Biochemist: The target is an archaeal HIT domain-containing protein: MTECTFCELIKRKANVLFENEKISLMLSPEPATPGHLIILPKKHATILEQVPDYTVKEMFIHANKASTALFETLGAQGTNILIQNGEPSGQRHNHVMLHIIPRFENDKLNLGWQPKKISEDEMSTVELKIKQETGAVGSFEKEKEKPIEITKPKEITKEDYRVKHLKRIP

The starting nanobody is: QVQLQESGGGLVQPGGSLRLSCIASGRTFSILAMGWFRQVPGKERTFVSGIFAVGDPKYYVNSVKGRFTISRDRAKNTVYLQMNSLKPEDTAVYYCAAFDIEDFRRYWGQGTQVTVSS

Computed backbone of the complex, before any changes:
Amino acid sequence: MTECTFCELIKRKANVLFENEKISLMLSPEPATPGHLIILPKKHATILEQVPDYTVKEMFIHANKASTALFETLGAQGTNILIQNGEPSGQRHNHVMLHIIPRFENDKLNLGWQPKKISEDEMSTVELKIKQETGAVGSFEKEKEKPIEITKPKEITKEDYRVKHLKRIP
Amino acid sequence: QVQLQESGGGLVQPGGSLRLSCIASGRTFSILAMGWFRQVPGKERTFVSGIFAVGDPKYYVNSVKGRFTISRDRAKNTVYLQMNSLKPEDTAVYYCAAFDIEDFRRYWGQGTQVTVSS
């Protein structure tokens, strides 16, 4: 008995600005600032890891287009483009969405953080751990012709996530 | 492609009103947003007001808030700018802009002159 509000919004085409077979771009029903947009996969998925690579690509291409329109045509002074995966990141609904948030001087939204100081020893330890995990993933994929000890199926999405918001001037 | 035609400019006294219109033609179904910009000779075009093709959010530069109102008529593919309480500093060429999500481009109209003077 899944009652996903956003699946229903997609079906009803509520506040939809663009859609194709894979995605829907709409005005957020819970905006952080006026004109807050969201892009959702049409096929229900809870977090970005569950979304097929082709659909992730479409989401980010259109997020960049939407951000550009906010700058060039609607007078936004900045944009935040973000995804929240899991409750600790602020995810509030079980349908993954890509947020495009227009920013204006004095808009009272605070998405900043207080930098934490990390010792050189802690930094080196974290770096080594990350390198070990990355190496294991690469080794796993490189050895994929070996039969069946697959326990870590995550690496198929890496290249498709390198979409970044850039400053834009009208 | 997308073609834009502005109209409604003219000469008006301070405190007066004008209504600008912008009619879009061509590939209008993929327009995400429309807006108004203005340009004083020798200066860059600057944002005045904008609106999404669908939905309620409307945008205004601070200097025109409360005096200018943007609206649209989707059936006519037309965006309007109602300009009230006009001041001499509102004198400019007003340009309509539209952003097309299919080709990732902003299109411009030819502009309409607004002159506010005694």

Structural biologist: Every structure and outcome here comes from computing and comparing models, not from measurement.

Biochemist: The first candidate is G55R, numbering sequentially along each chain. What does it do?

Structural biologist: Gly55, in the binder's CDR2, only grazes target Leu27. Arginine brings a predicted loss. It hydrogen-bonds to target Asn15 and rests against Leu27, but binder Pro57 loses contact with target Gly35. The loop may need glycine's flexibility, and we keep the starting design.

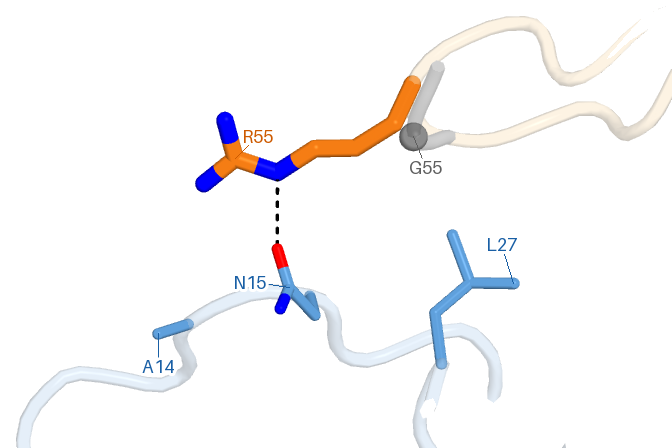
G55R near target Asn15 and Leu27, with the old side chain gray, the new one orange and target residues blue. The close-ups each come from a single predicted structure, whose polar contacts are dashed; some don't hold up in repeat predictions, and the text doesn't count them.

Biochemist: What about V54F, A97S and F104Y together?

Structural biologist: Val54 in CDR2 touches target Leu17. In CDR3, Ala97 skims target Thr73, and Phe104 lies against target Lys65 and Thr68. This candidate is expected to be a weaker binder. Those contacts all persist, and Tyr104 adds hydrogen bonds to target Asn64 and Thr68, so the contacts don't explain the result.

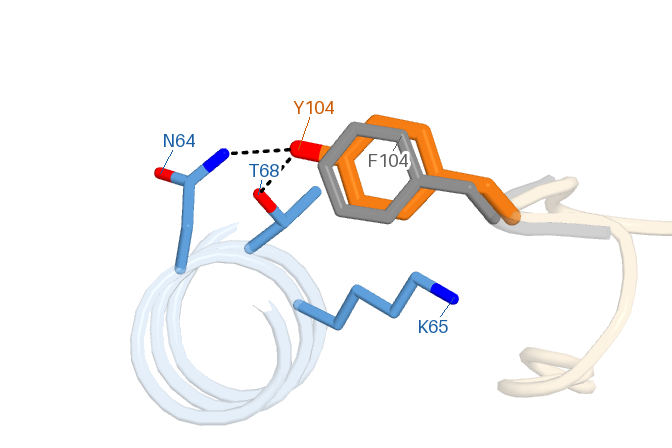
F104Y beside target Asn64, Lys65 and Thr68.

Biochemist: And R106S?

Structural biologist: Arg106 in CDR3 leans on target Glu72 and hydrogen-bonds to its backbone. The predicted loss is large, and the binder can't be placed reliably. Serine probably lacks both the reach and the positive charge that suit this acidic residue.

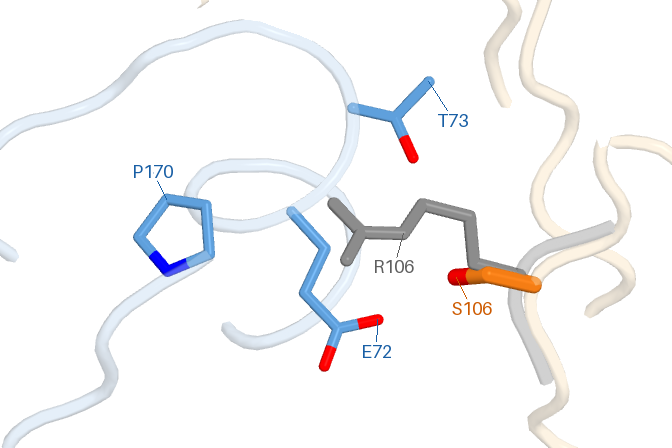
R106S overlaid on the earlier design's pose, near target Glu72 and Thr73.

Biochemist: How do I51L and F52M fare?

Structural biologist: Both are in CDR2. Ile51 hardly reaches target Leu74, while Phe52 covers target Gly35 and leucines 17, 27, 37, 70 and 74. The pair gives a predicted gain and becomes the working design. Leu51 stays peripheral, and Met52 touches target Gly35, Leu37 and Leu74. Flexible methionine may fit this hydrophobic patch more comfortably than a rigid ring, though neither change is tested alone.

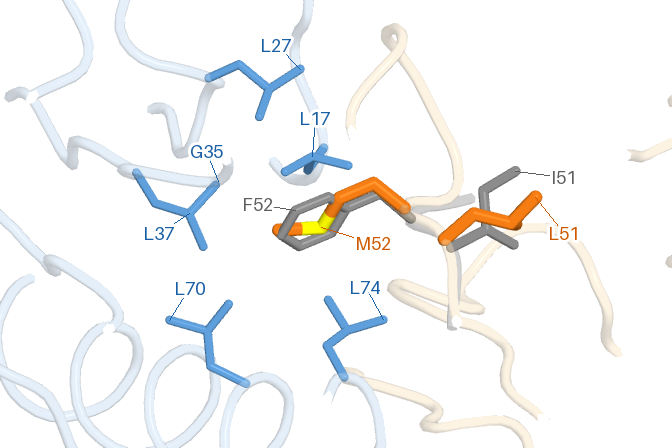
F52M and I51L with target Leu17, Leu27, Gly35, Leu37, Leu70 and Leu74.

Biochemist: What happens when A33I is added?

Structural biologist: Ala33 in CDR1 sits against target Thr73 and Leu74. With isoleucine, we expect a much weaker binder. It additionally reaches target Ala69 and Leu70, but binder Pro57 comes away from target Gly35. The branched side chain may crowd the helix and shift the binder, so alanine stays.

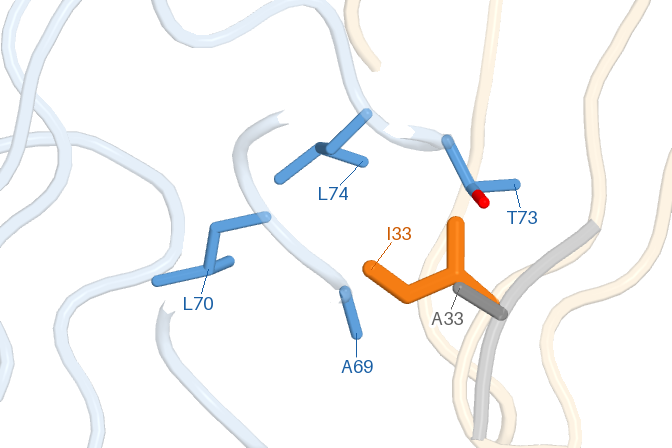
A33I against target Ala69, Leu70, Thr73 and Leu74.

Biochemist: What of M34T, L51I and A53S?

Structural biologist: All three are marginal to the interface: Met34 in CDR1 is near target Thr73 and Leu74, and CDR2's Leu51 and Ala53 are near target Leu74 and Leu17, respectively. This candidate is expected to be a stronger binder and becomes the working design, restoring Ile51. The new residues remain marginal, and binder Leu32 loosens from target Leu17 and Ala69. The contacts offer no explanation, and no single change can take the credit.

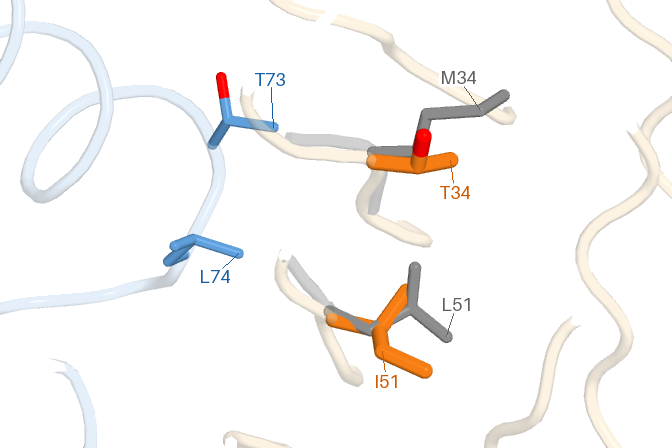
M34T and L51I near target Thr73 and Leu74.

Biochemist: How about L32F with F99Y?

Structural biologist: Leu32 in CDR1 now just brushes target Leu17, Leu25 and Ala69, while Phe99 in CDR3 lies along target Thr68, Ala69 and Thr73. Predicted binding is about the same, so neither is kept. Phe32 meets target Leu17, Leu37, Ala66 and Ala69, and Tyr99 hydrogen-bonds to target Lys65's backbone. However, binder Ile101 loses target Lys65, and binder Phe104 trades target Thr68 for His62. These shifts may cancel out.

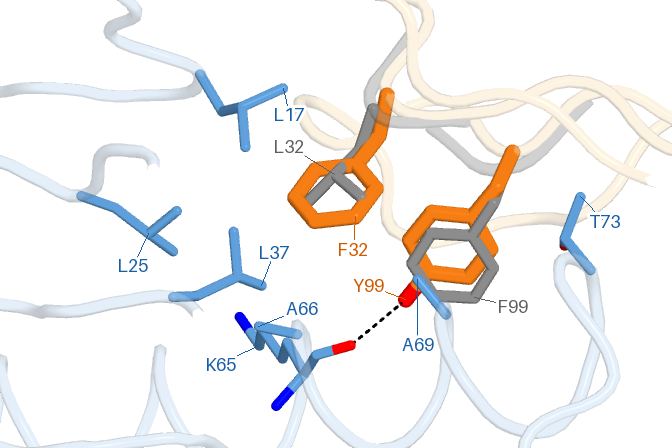
F99Y and L32F with target Leu17, Leu37, Lys65, Ala66, Ala69 and Thr73.

Biochemist: What does Y59H do?

Structural biologist: Tyr59 in CDR2 touches target Pro34, Leu74 and Phe104, and hydrogen-bonds to that proline's backbone. The prediction is essentially unchanged, and tyrosine stays. His59 contacts target Gly75 and Phe104 without the hydrogen bond, while contacts elsewhere rearrange. That bond therefore seems dispensable, at least with another aromatic ring here.

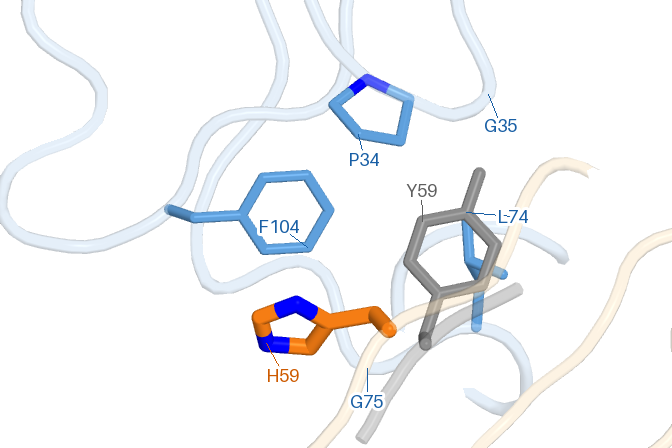
Y59H among target Pro34, Leu74, Gly75 and Phe104.

Biochemist: And I101L?

Structural biologist: Ile101 in CDR3 rests on target Phe18 and Lys65. A predicted loss follows. Leu101 touches target Leu17 instead, and binder Phe104 loses target Thr68. The two side chains are equal in size, so isoleucine's branching probably matters.

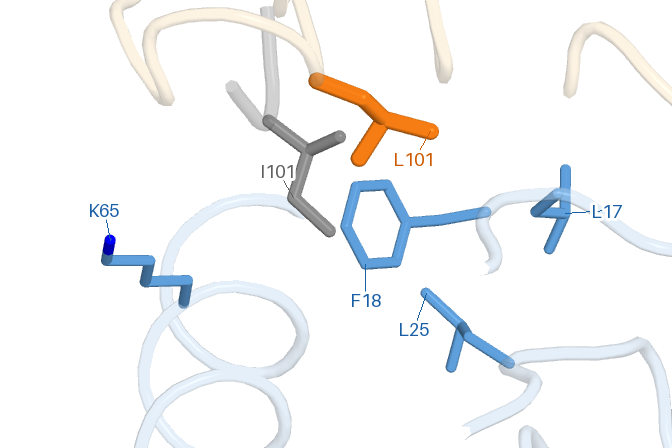
I101L near target Leu17, Phe18 and Lys65.

Biochemist: What comes of G50L?

Structural biologist: Gly50 in CDR2 makes only faint contact with target Thr73 and Leu74. Leucine is expected to make a far weaker binder. No dependable model of the complex emerges, but there may simply be no room for a large side chain against the helix.

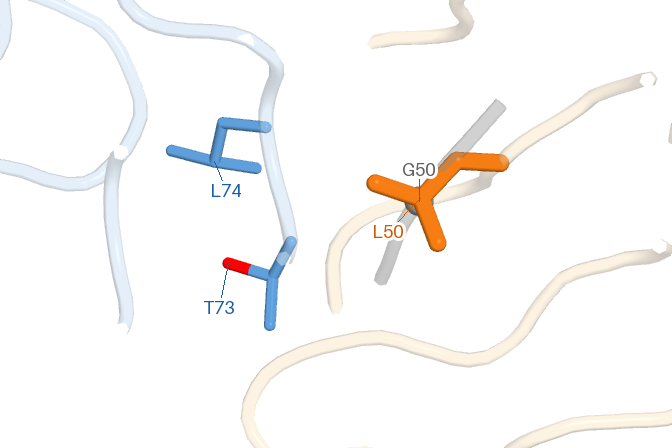
G50L beside target Thr73 and Leu74.

Biochemist: Suppose we combine Y59D and F99K?

Structural biologist: Binder Tyr59 engages target Pro34, Leu74 and Phe104, and binder Phe99 covers target Thr68, Ala69 and Thr73. This is a large predicted loss, with the binder's placement uncertain. Burying charges on these largely nonpolar surfaces is probably costly, though either change could be responsible.

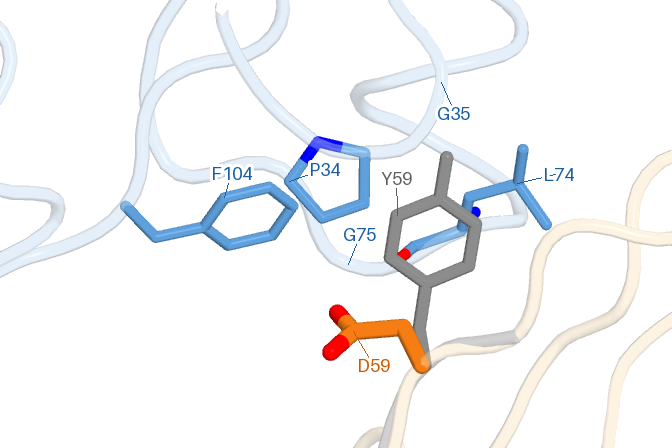
Y59D overlaid on the earlier design's pose, near target Pro34, Leu74 and Phe104.

Biochemist: What about G35S, Y59L and F104M?

Structural biologist: Binder Gly35, in CDR1, scarcely meets target Thr73. Tyr59 has the contacts just described, and binder Phe104 touches target Lys65 and Thr68. The candidate is expected to be a much weaker binder. Ser35 hydrogen-bonds to target Thr73's backbone, while Leu59 and Met104 keep their predecessors' packing partners. Position 59 loses its hydrogen bond, and binder Pro57 and Ile101 lose target Gly35 and Lys65, respectively. Histidine managed without that bond, so crowding by serine or the removal of aromatic rings seems a likelier cause.

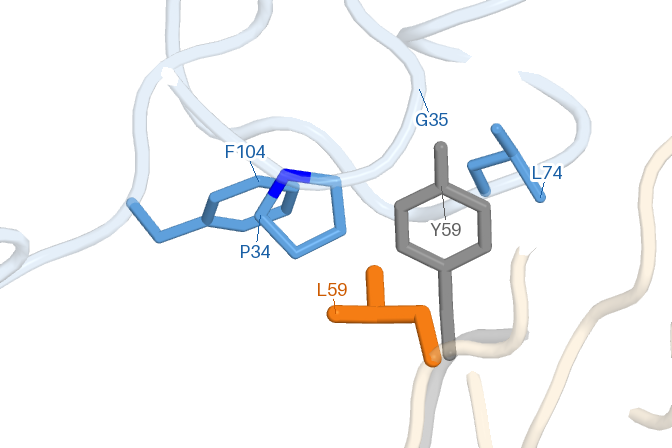
Y59L with target Pro34, Gly35, Leu74 and Phe104.

Biochemist: How do F99E and I101E turn out?

Structural biologist: Binder Phe99 lies on target Thr68, Ala69 and Thr73, and binder Ile101 on target Phe18 and Lys65. The predicted loss is large, and there is no trustworthy pose. Despite the nearby lysine, two glutamates probably can't replace this hydrophobic packing.

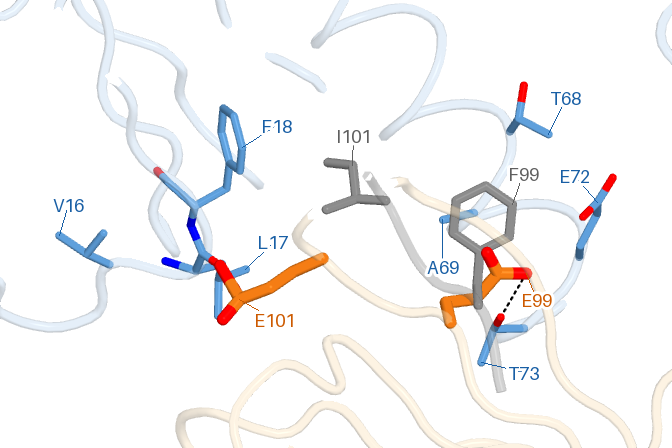
I101E and F99E near target Phe18, Thr68, Ala69, Glu72 and Thr73.

Biochemist: And F104D?

Structural biologist: Binder Phe104 sits against target Lys65 and Thr68. Aspartate yields a predicted gain and joins the working design. Asp104 keeps only the Lys65 contact. Its negative charge may complement the lysine, although no salt bridge is modelled.

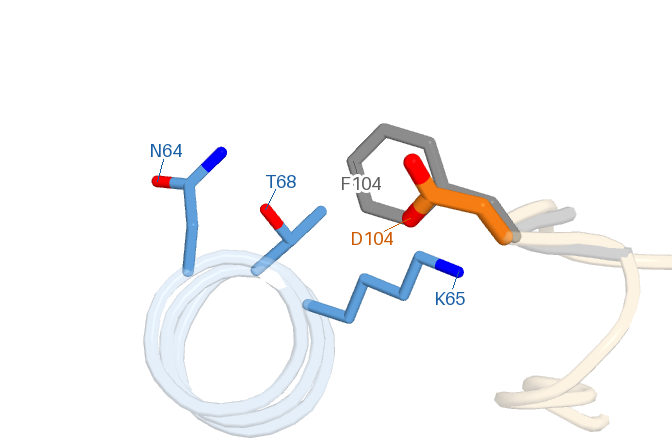
F104D beside target Asn64, Lys65 and Thr68.

Biochemist: What happens with G50K and A97V?

Structural biologist: Binder Gly50 grazes target Thr73 and Leu74, and binder Ala97 grazes the same threonine. We expect a far weaker binder, with no reliable placement. Added bulk may obstruct the helix, consistent with G50L, but valine's share can't be separated.

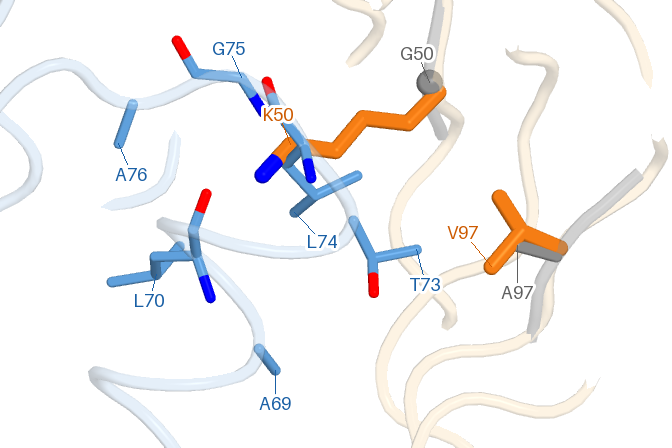
G50K and A97V overlaid on the earlier design's pose, near target Thr73 and Leu74.

Biochemist: Which design comes out best overall?

Structural biologist: The one carrying M34T, F52M, A53S and F104D. Its interface is confidently modelled, and it is expected to be a much stronger binder than the start: QVQLQESGGGLVQPGGSLRLSCIASGRTFSILATGWFRQVPGKERTFVSGIMSVGDPKYYVNSVKGRFTISRDRAKNTVYLQMNSLKPEDTAVYYCAAFDIEDDRRYWGQGTQVTVSS

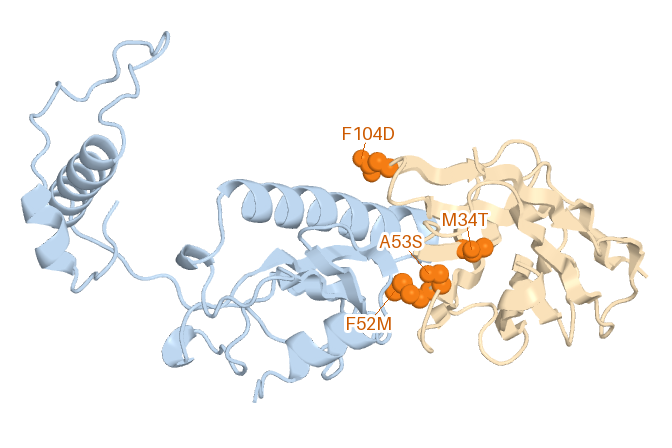
The final complex, with the target pale blue, the binder pale orange and side chains that differ from the start as orange spheres.

Biochemist: So what does this target want from a binder?

Structural biologist: The predictions favor a closely fitted hydrophobic center. Binder Met52, Val54 and Pro57 cover the patch around target Leu17, Leu27 and Gly35. Binder Leu32, Ala33, Phe37, Phe47 and Phe99 line the target helix from Ala66 to Leu74. At binder position 101, isoleucine is preferred over leucine against target Phe18, while position 59 accepts tyrosine or histidine beside target Phe104.

They also favor complementary charges flanking that center: binder Asp104 beside target Lys65, and binder Arg106, which forms a salt bridge with target Glu72 in the final model.

They disfavor bulk at binder positions 33 and 50, arginine at 55, and the paired charged replacements at 59 and 99 or 99 and 101. Extra contacts and hydrogen bonds are a poor guide by themselves, since several candidates add them and still show a predicted loss.